The target is a DUF6916 family protein from Caldimonas.

Target sequence: MPTSPSLEYFAGAMGSTFTLELQARPAAQAELKCVDQRVAMSEAHECFSLLFVLPSGVELPQALYTLRPADSADAWELLMTPVRPEADGRRCLEAVFHRHKQAPDKQ

Starting binder sequence: SERERRGKRLIKEILRNMELAEELYIIIRFVLGKPVKDDDEPTQAFARAWRLFRELKGEKLASEEELKKIKREAKKLFKRLYEEN

Computed backbone of the complex, before any changes:
């Protein structure tokens, strides 16, 4: 089990609902809609973004959230920021991973 | 226009997150066109600033003058950080 979530994990979880907590309290349920690979700062780094869609009528600010999947006890602290809403007006939050690559086959 | 408002918002957010990033020199190196050689893991504030900068440039949401302003601010931070060494 990786100690941090991979792009592949999130790609497989697209469409799933996650719980966002702020200050140890549930803030919203959010649907993972997009996982996008991004240009990293170097070849030794990876960068990808997650786009979450909030329920209708829910707005949340930029903050450090705890993200919890429904199917495990995992929890990740992610800086999430409001971005362009969906066409139907639902608000969105984006999280960005930018970190040193983990080579699965490397010692 | 809406593009202008979006561009101005991204610029403001980039500058704010650059101030919050613990690894500001990486952002400065990228903005100044220098290769990134630091093996340290970026903070999430840096990751946000980087993402926004790529969007600003890739969608051409900033004028040349606005990009020069960001470069000047990055250059000031770079000089301050590295002249103390």
């Amino acid at each position: 089990m990786p100690t941090s979530p991979s792009l592949e994990y999130f790609a497989g979880a697209m469409g799933s609902t996650f719980t966002l907590e702020l200050q140890a309290r549930p803030a919203a349920q959010a649907e993972l809609k997009c996982v996008d690979q991004r240009v990293a700062m170097s070849e030794a780094h990876e960068c990808f973004s997650l786009l979450f869609v909030l329920p209708s009528g829910v707005e949340l600010p930029q903050a450090l959230y705890t993200l919890r999947p429904a199917d495990s006890a995992d929890a990740w602290e992610l800086l999430m920021t409001p971005v362009r809403p969906e066409a139907d007006g639902r608000r969105c939050l984006e999280a960005v991973f930018h970190r040193h690559k983990q080579a699965p086959d490397k010692q | 226009s809406e593009r202008e408002r979006r561009g101005k918002r991204l610029i403001k957010e980039i500058l704010r997150n650059m101030e919050l990033a613990e690894e500001l020199y990486i952002i400065i190196r990228f903005v100044l066109g220098k290769p990134v050689k630091d093996d340290d893991e970026p903070t999430q504030a840096f990751a946000r600033a980087w993402r926004l900068f790529r969007e600003l440039k890739g969608e051409k949401l900033a004028s040349e003058e606005e990009l020069k302003k960001i470069k000047r601010e990055a250059k000031k931070l770079f000089k301050r950080l590295y002249e103390e060494n």

All structures and binding effects described here are computed predictions, with no experimental measurements behind them.

## Trial 1: Loop and helix 2

D40→W/G58→A is expected to help, and the variant becomes the working design. The starting binder has no reliable placement on the target, whereas this one does. Direct contacts explain little: W40, in the binder's loop, only grazes target H100, and A58 in helix 2 makes no lasting contact. Alanine may steady the helix better than glycine, but neither mutation is tested alone.

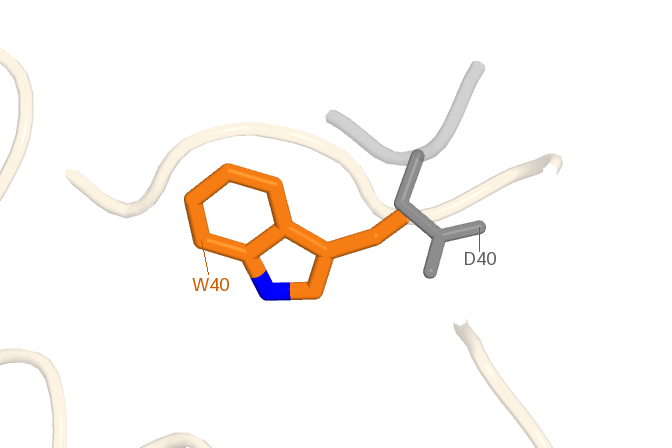
D40→W, with the old side chain gray and the new one orange; target residues, blue in close-ups, are too distant to appear here. Throughout, dashed lines are the polar contacts of just the one model drawn; a bond that most other predictions lack is treated as absent in the text.

## Trial 2: Helices 1 and 2

E13→A/A47→N/R51→H is predicted to be very harmful, leaving no dependable binding arrangement. In the working design, binder A47 fits against target V96 and H98, while binder R51 lies against target R38 and V96 and forms a salt bridge to E94. Binder E13 only brushes target T81. Crowding at position 47 and loss of the salt bridge are both plausible causes.

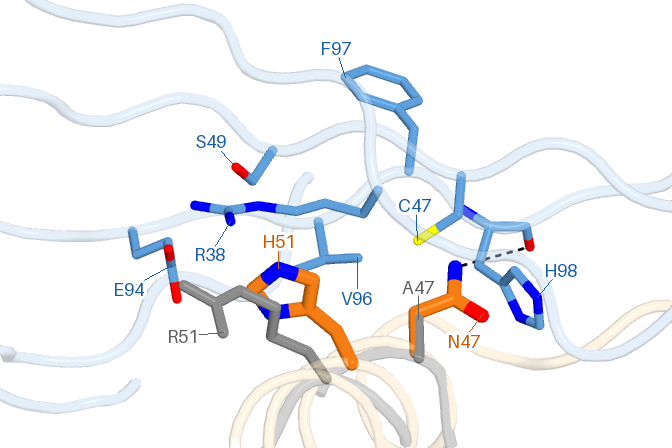
R51→H and A47→N, with target R38, E94, V96, F97 and H98.

## Trial 3: Larger residues in helix 2

A45→L/A47→K/R48→Y is expected to hurt greatly, and the binder can no longer be placed reliably. Tyrosine cannot reproduce the salt bridge from binder R48 to target E94, and lysine probably overfills the space beside target V96 and H98. Binder A45 has only a marginal contact with target L79 to lose.

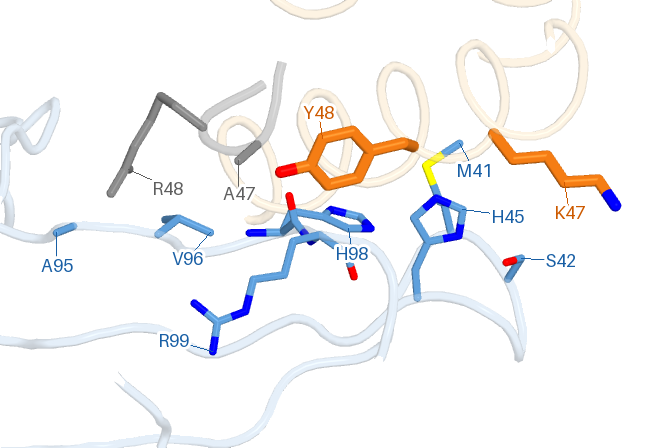
R48→Y and A47→K overlaid on the working design's pose, near target M41, H45, V96 and H98.

## Trial 4: Loop and helix 3

D38→E/K71→E/A74→L is predicted to be very helpful and is carried into the working design. Binder D38 has no persistent contact, but the longer E38 rests against target R99 and H100 and hydrogen-bonds to the H100 backbone. In helix 3, L74 just reaches target M41, and position 71 stays out of contact.

The binder also shifts. Its D39 gains packing and a backbone hydrogen bond at target S4, its E41 moves from target R99 and H100 to L64, and its R6 leaves the like-charged target R84. Glutamate's extra reach is an appealing explanation, though the gain belongs to all three mutations together.

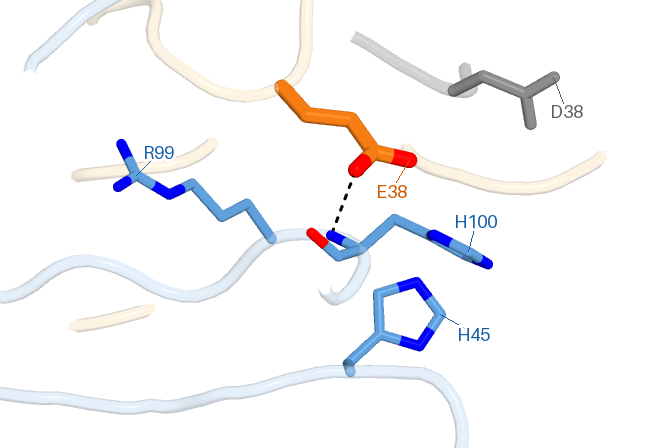
D38→E beside target H45, R99 and H100, with the previous binder overlaid on the new pose.

## Trial 5: Positions 44 and 48

Q44→Y/R48→K, both in helix 2, is expected to hurt. Binder Q44 hydrogen-bonds to the target backbone at E77 and L79, a job suited to an amide that can both donate and accept. Tyrosine keeps the E77 bond but loses both bonding and packing at L79. Binder K48 preserves the salt bridge to target E94 without arginine's bond to that residue's backbone, suggesting that charge is only part of arginine's contribution.

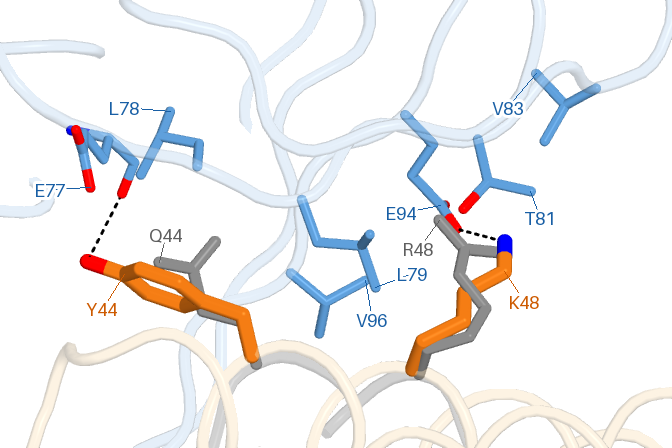
Q44→Y and R48→K, with target E77, L78, L79, T81 and E94.

## Trial 6: Positions 38, 54 and 78

E38→T/R54→S/F78→W is predicted to be harmful. The shorter T38 gives up the loop's contacts with target R99 and H100, and S54 retains only a trace of arginine's packing against target V39. In helix 3, W78 keeps phenylalanine's partners and adds a hydrogen bond to target H45. That bond and new packing by binder W40 apparently fail to offset the losses, which include binder D39's hold on target S4.

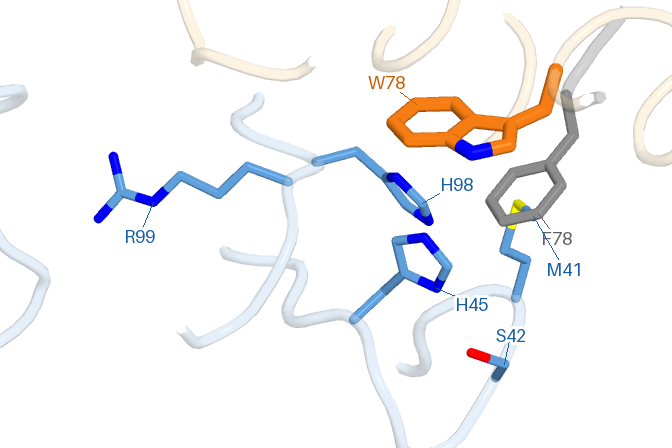
F78→W among target M41, H45 and H98.

## Trial 7: Positions 41 and 74

E41→Q/L74→Y is expected to hurt substantially. Locally, both look like gains: binder Q41 stays against target L64 and adds a hydrogen bond to E77, while Y74 meets target M41 more fully. Elsewhere, however, binder Q44 loses its packing with target L79, as does binder F78 with target H98. The new contacts may disturb more valuable ones, though they do not clearly explain so large a penalty.

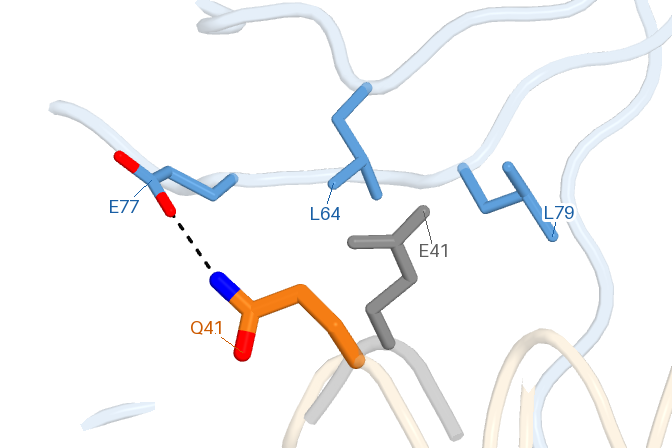
E41→Q beside target L64, E77 and L79.

## Trial 8: A shorter amide, a larger ring

Q44→N/F78→W is predicted to be strongly harmful. Binder N44 bonds to the target backbone at L79 and V96 instead of E77 and L79, and no longer lies against L78 or F97. Binder W78 again bonds to target H45, while R48 loses its packing and backbone bond at target E94. Glutamine's length probably matters along with its amide, although tryptophan may share the blame.

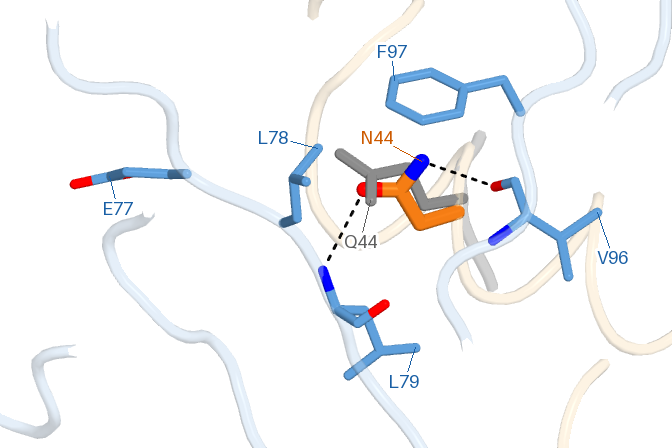
Q44→N with target E77, L78, L79, V96 and F97.

## Trial 9: Along helix 2

R48→K/R51→H/F53→Y is expected to hurt badly. In the working design, both arginines form salt bridges to target E94. Binder K48 keeps its bridge but trades the E94 backbone bond for a hydrogen bond to target T81. Binder H51, probably neutral, avoids the like charge of target R38 but offers E94 only a hydrogen bond. Position 53 makes no sustained contact either way, so weaker pairing with E94 is a likely cause.

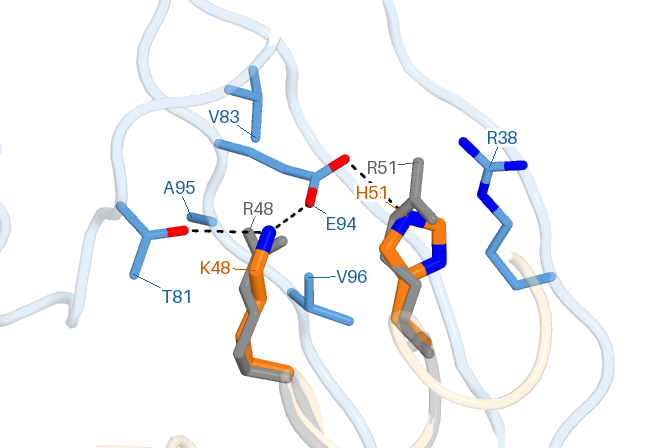
R48→K and R51→H, with target R38, T81, E94 and V96.

## Trial 10: Two added hydroxyls

F46→Y/F78→Y is predicted to be harmful. These phenylalanines, from helices 2 and 3, both meet target M41 and H98. As tyrosines, residue 46 loses M41 and residue 78 loses H98, despite a new hydrogen bond from Y78 to target H45. Binder R48 also loosens its hold on target E94. This patch seems to reward nonpolar packing more than extra polar groups.

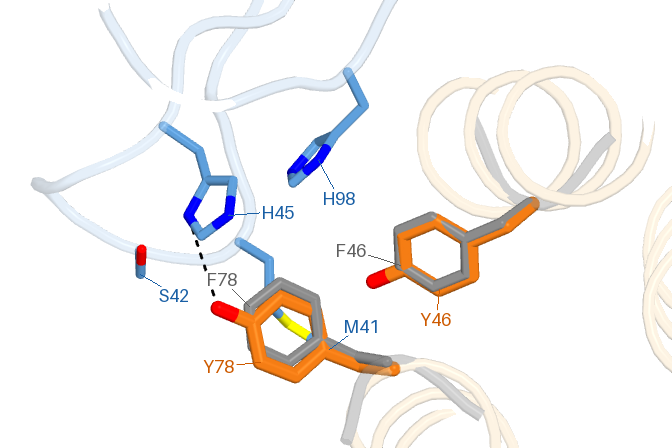
F78→Y and F46→Y around target M41, S42, H45 and H98.

## Trial 11: Along helix 3

K75→E/Y82→I is expected to hurt severely, with no trustworthy placement remaining. In the working design, binder Y82 sits against target H45 and H98 and hydrogen-bonds to both the backbone and side chain of H98. Isoleucine has neither the ring nor the hydroxyl for this. Binder K75 lies along target M41, and glutamate shortens that side chain and reverses its charge. Either change could be responsible.

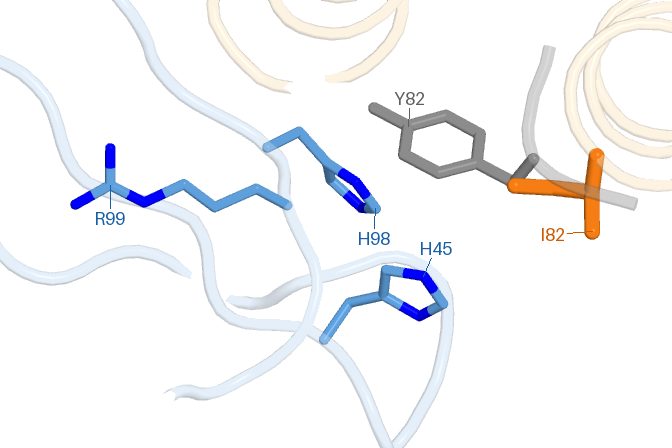
Y82→I overlaid on the working design's pose, beside target H45, H98 and R99.

## Trial 12: Two serines and a methionine

E38→S/Q44→S/F46→M is predicted to be highly harmful. All three binder sites lose contacts. S38 only skims target H100, S44 touches target L79 without either backbone hydrogen bond, and M46 leaves target H98 and scarcely reaches M41. Serine is probably too short at both polar sites, and methionine lacks the broad face of a ring.

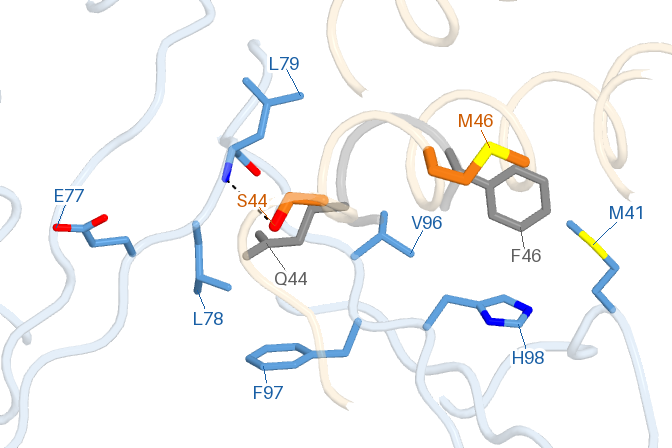
Q44→S and F46→M, with target M41, E77, L79, F97 and H98.

## Trial 13: Positions 38 and 74

The pair E38→F/L74→Q is expected to hurt. Binder F38 still leans on target H100 but loses the backbone hydrogen bond and the contact with R99. Neighboring binder D39 also loses its bond to the target S4 backbone. Since Q74 touches target M41 as lightly as leucine does, the loop's lost polar contacts are the likelier explanation.

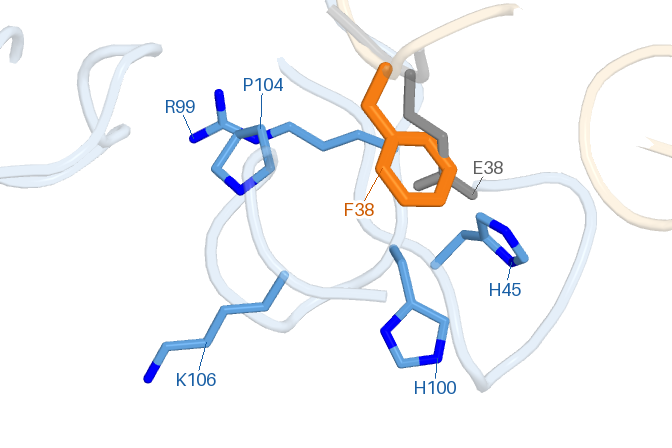
E38→F near target H45, R99 and H100.

## Trial 14: Three aromatic substitutions

L20→Y/F46→Y/F78→W is predicted to be very harmful. In helix 1, Y20 loses leucine's faint contacts with target Q62 and L79, and nearby binder N17 loses its hydrogen bond to Q62. Binder Y46 and W78 both lose target H98, and Y46 hardly meets M41. Enlarging both rings may spoil their shared fit, although the effect of position 20 cannot be separated.

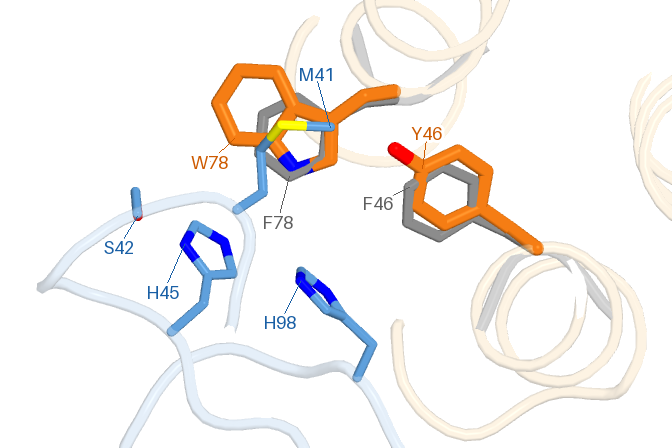
F78→W and F46→Y, with target M41, S42, H45 and H98.

## Trial 15: Glutamates to isoleucines

E13→I/E41→I is expected to hurt. Binder position 13 loses its slight contact with target T81, while I41 keeps target L64 and adds packing against E77. As in trial 7, a change at position 41 coincides with binder Q44 losing its packing against target L79. That may be the cost, but both trials include a second mutation.

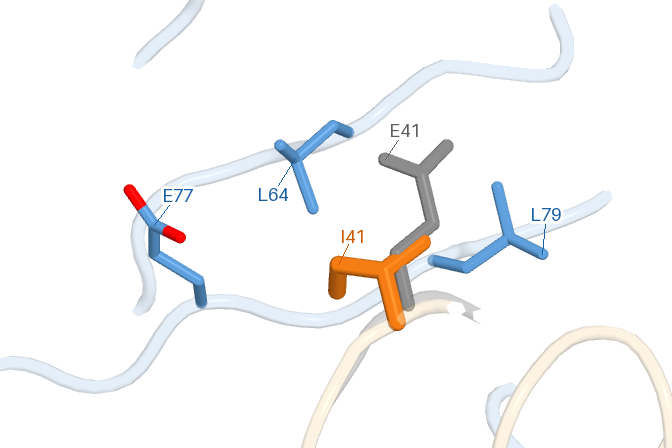
E41→I beside target L64, E77 and L79.

## Trial 16: A proline and a charge reversal

F46→P/K75→E is predicted to be severely harmful, and the binder adopts a different pose. Neither new residue keeps a lasting contact, so both lose target M41 and position 46 also loses H98. Proline lacks the backbone hydrogen-bond donor that a helix uses, so it may distort helix 2 as well as removing the ring.

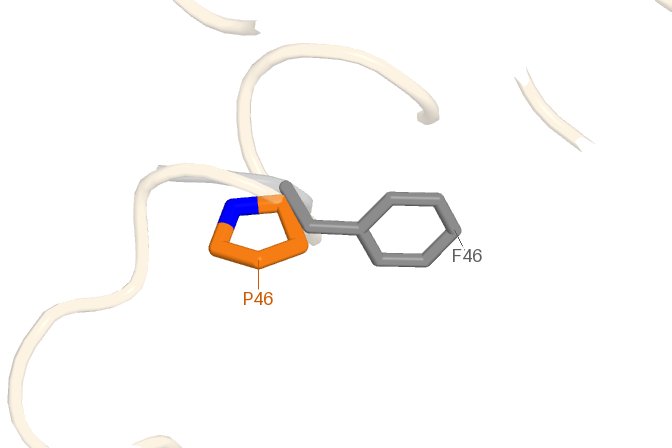
F46→P, with the previous binder overlaid on the new pose and no target residue near enough to show.

## Trial 17: Two acidic substitutions

N17→E/K75→D is expected to hurt greatly, leaving the binder's placement uncertain. The mutations replace binder N17, which hydrogen-bonds to target Q62, and binder K75, which rests on target M41. Every variant with an acid at position 75 fares much worse, hinting that lysine's length or charge matters, though none changes it alone.

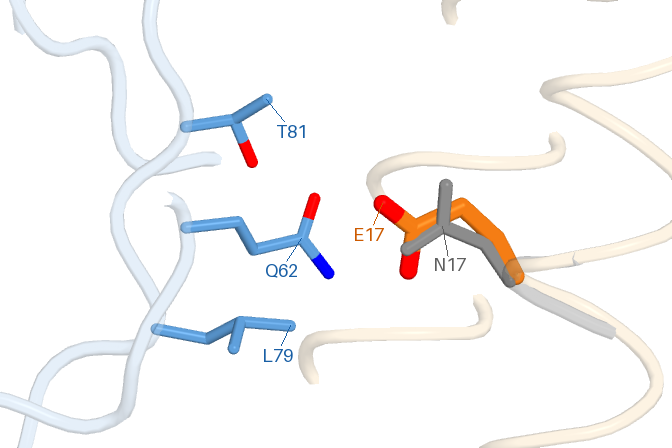
N17→E overlaid on the working design's pose, with target Q62, L79 and T81.

## The final design and what the target favors

The best design is the one from trial 4. It carries D38→E/D40→W/G58→A/K71→E/A74→L, a set predicted to be very helpful relative to the start.

Final binder sequence: SERERRGKRLIKEILRNMELAEELYIIIRFVLGKPVKEDWEPTQAFARAWRLFRELKAEKLASEEELKKIERELKKLFKRLYEEN

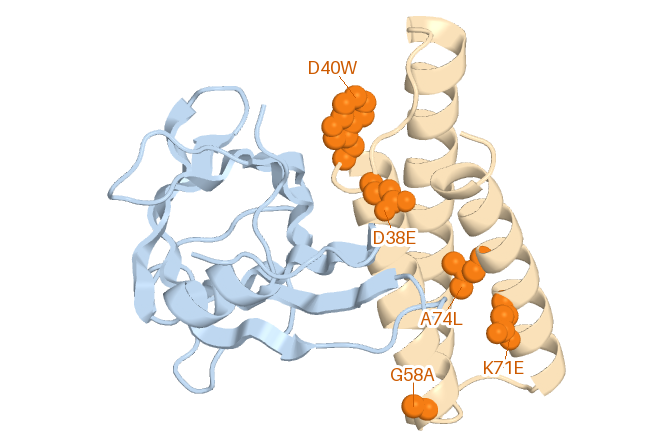
The final complex, with the target pale blue, the binder pale orange and side chains that differ from the start as orange spheres.

The predictions favor a binder that lays helix 2 against the target's strands. They prefer glutamine at position 44 to reach the target backbone at E77 and L79, a small alanine at 47 against target V96, F97 and H98, and arginines at 48 and 51 to pair with target E94.

Around target M41, H45 and H98, they favor phenylalanines at binder positions 46 and 78 and a hydrogen-bonding tyrosine at 82, supported by W50 and K75. At the edges, binder E38 reaches target R99 and H100, D39 holds target S4, and N17 bonds to target Q62.

The changes to avoid are bulk at 47, shorter side chains at 38 or 44, replacement of the paired arginines, larger or more polar rings at 46 and 78, proline at 46 and acids at 75. Because mutations always come in groups, these preferences are inferences. Across the trials, an added contact is repeatedly predicted to be a poor trade when existing packing or backbone hydrogen bonds are lost with it.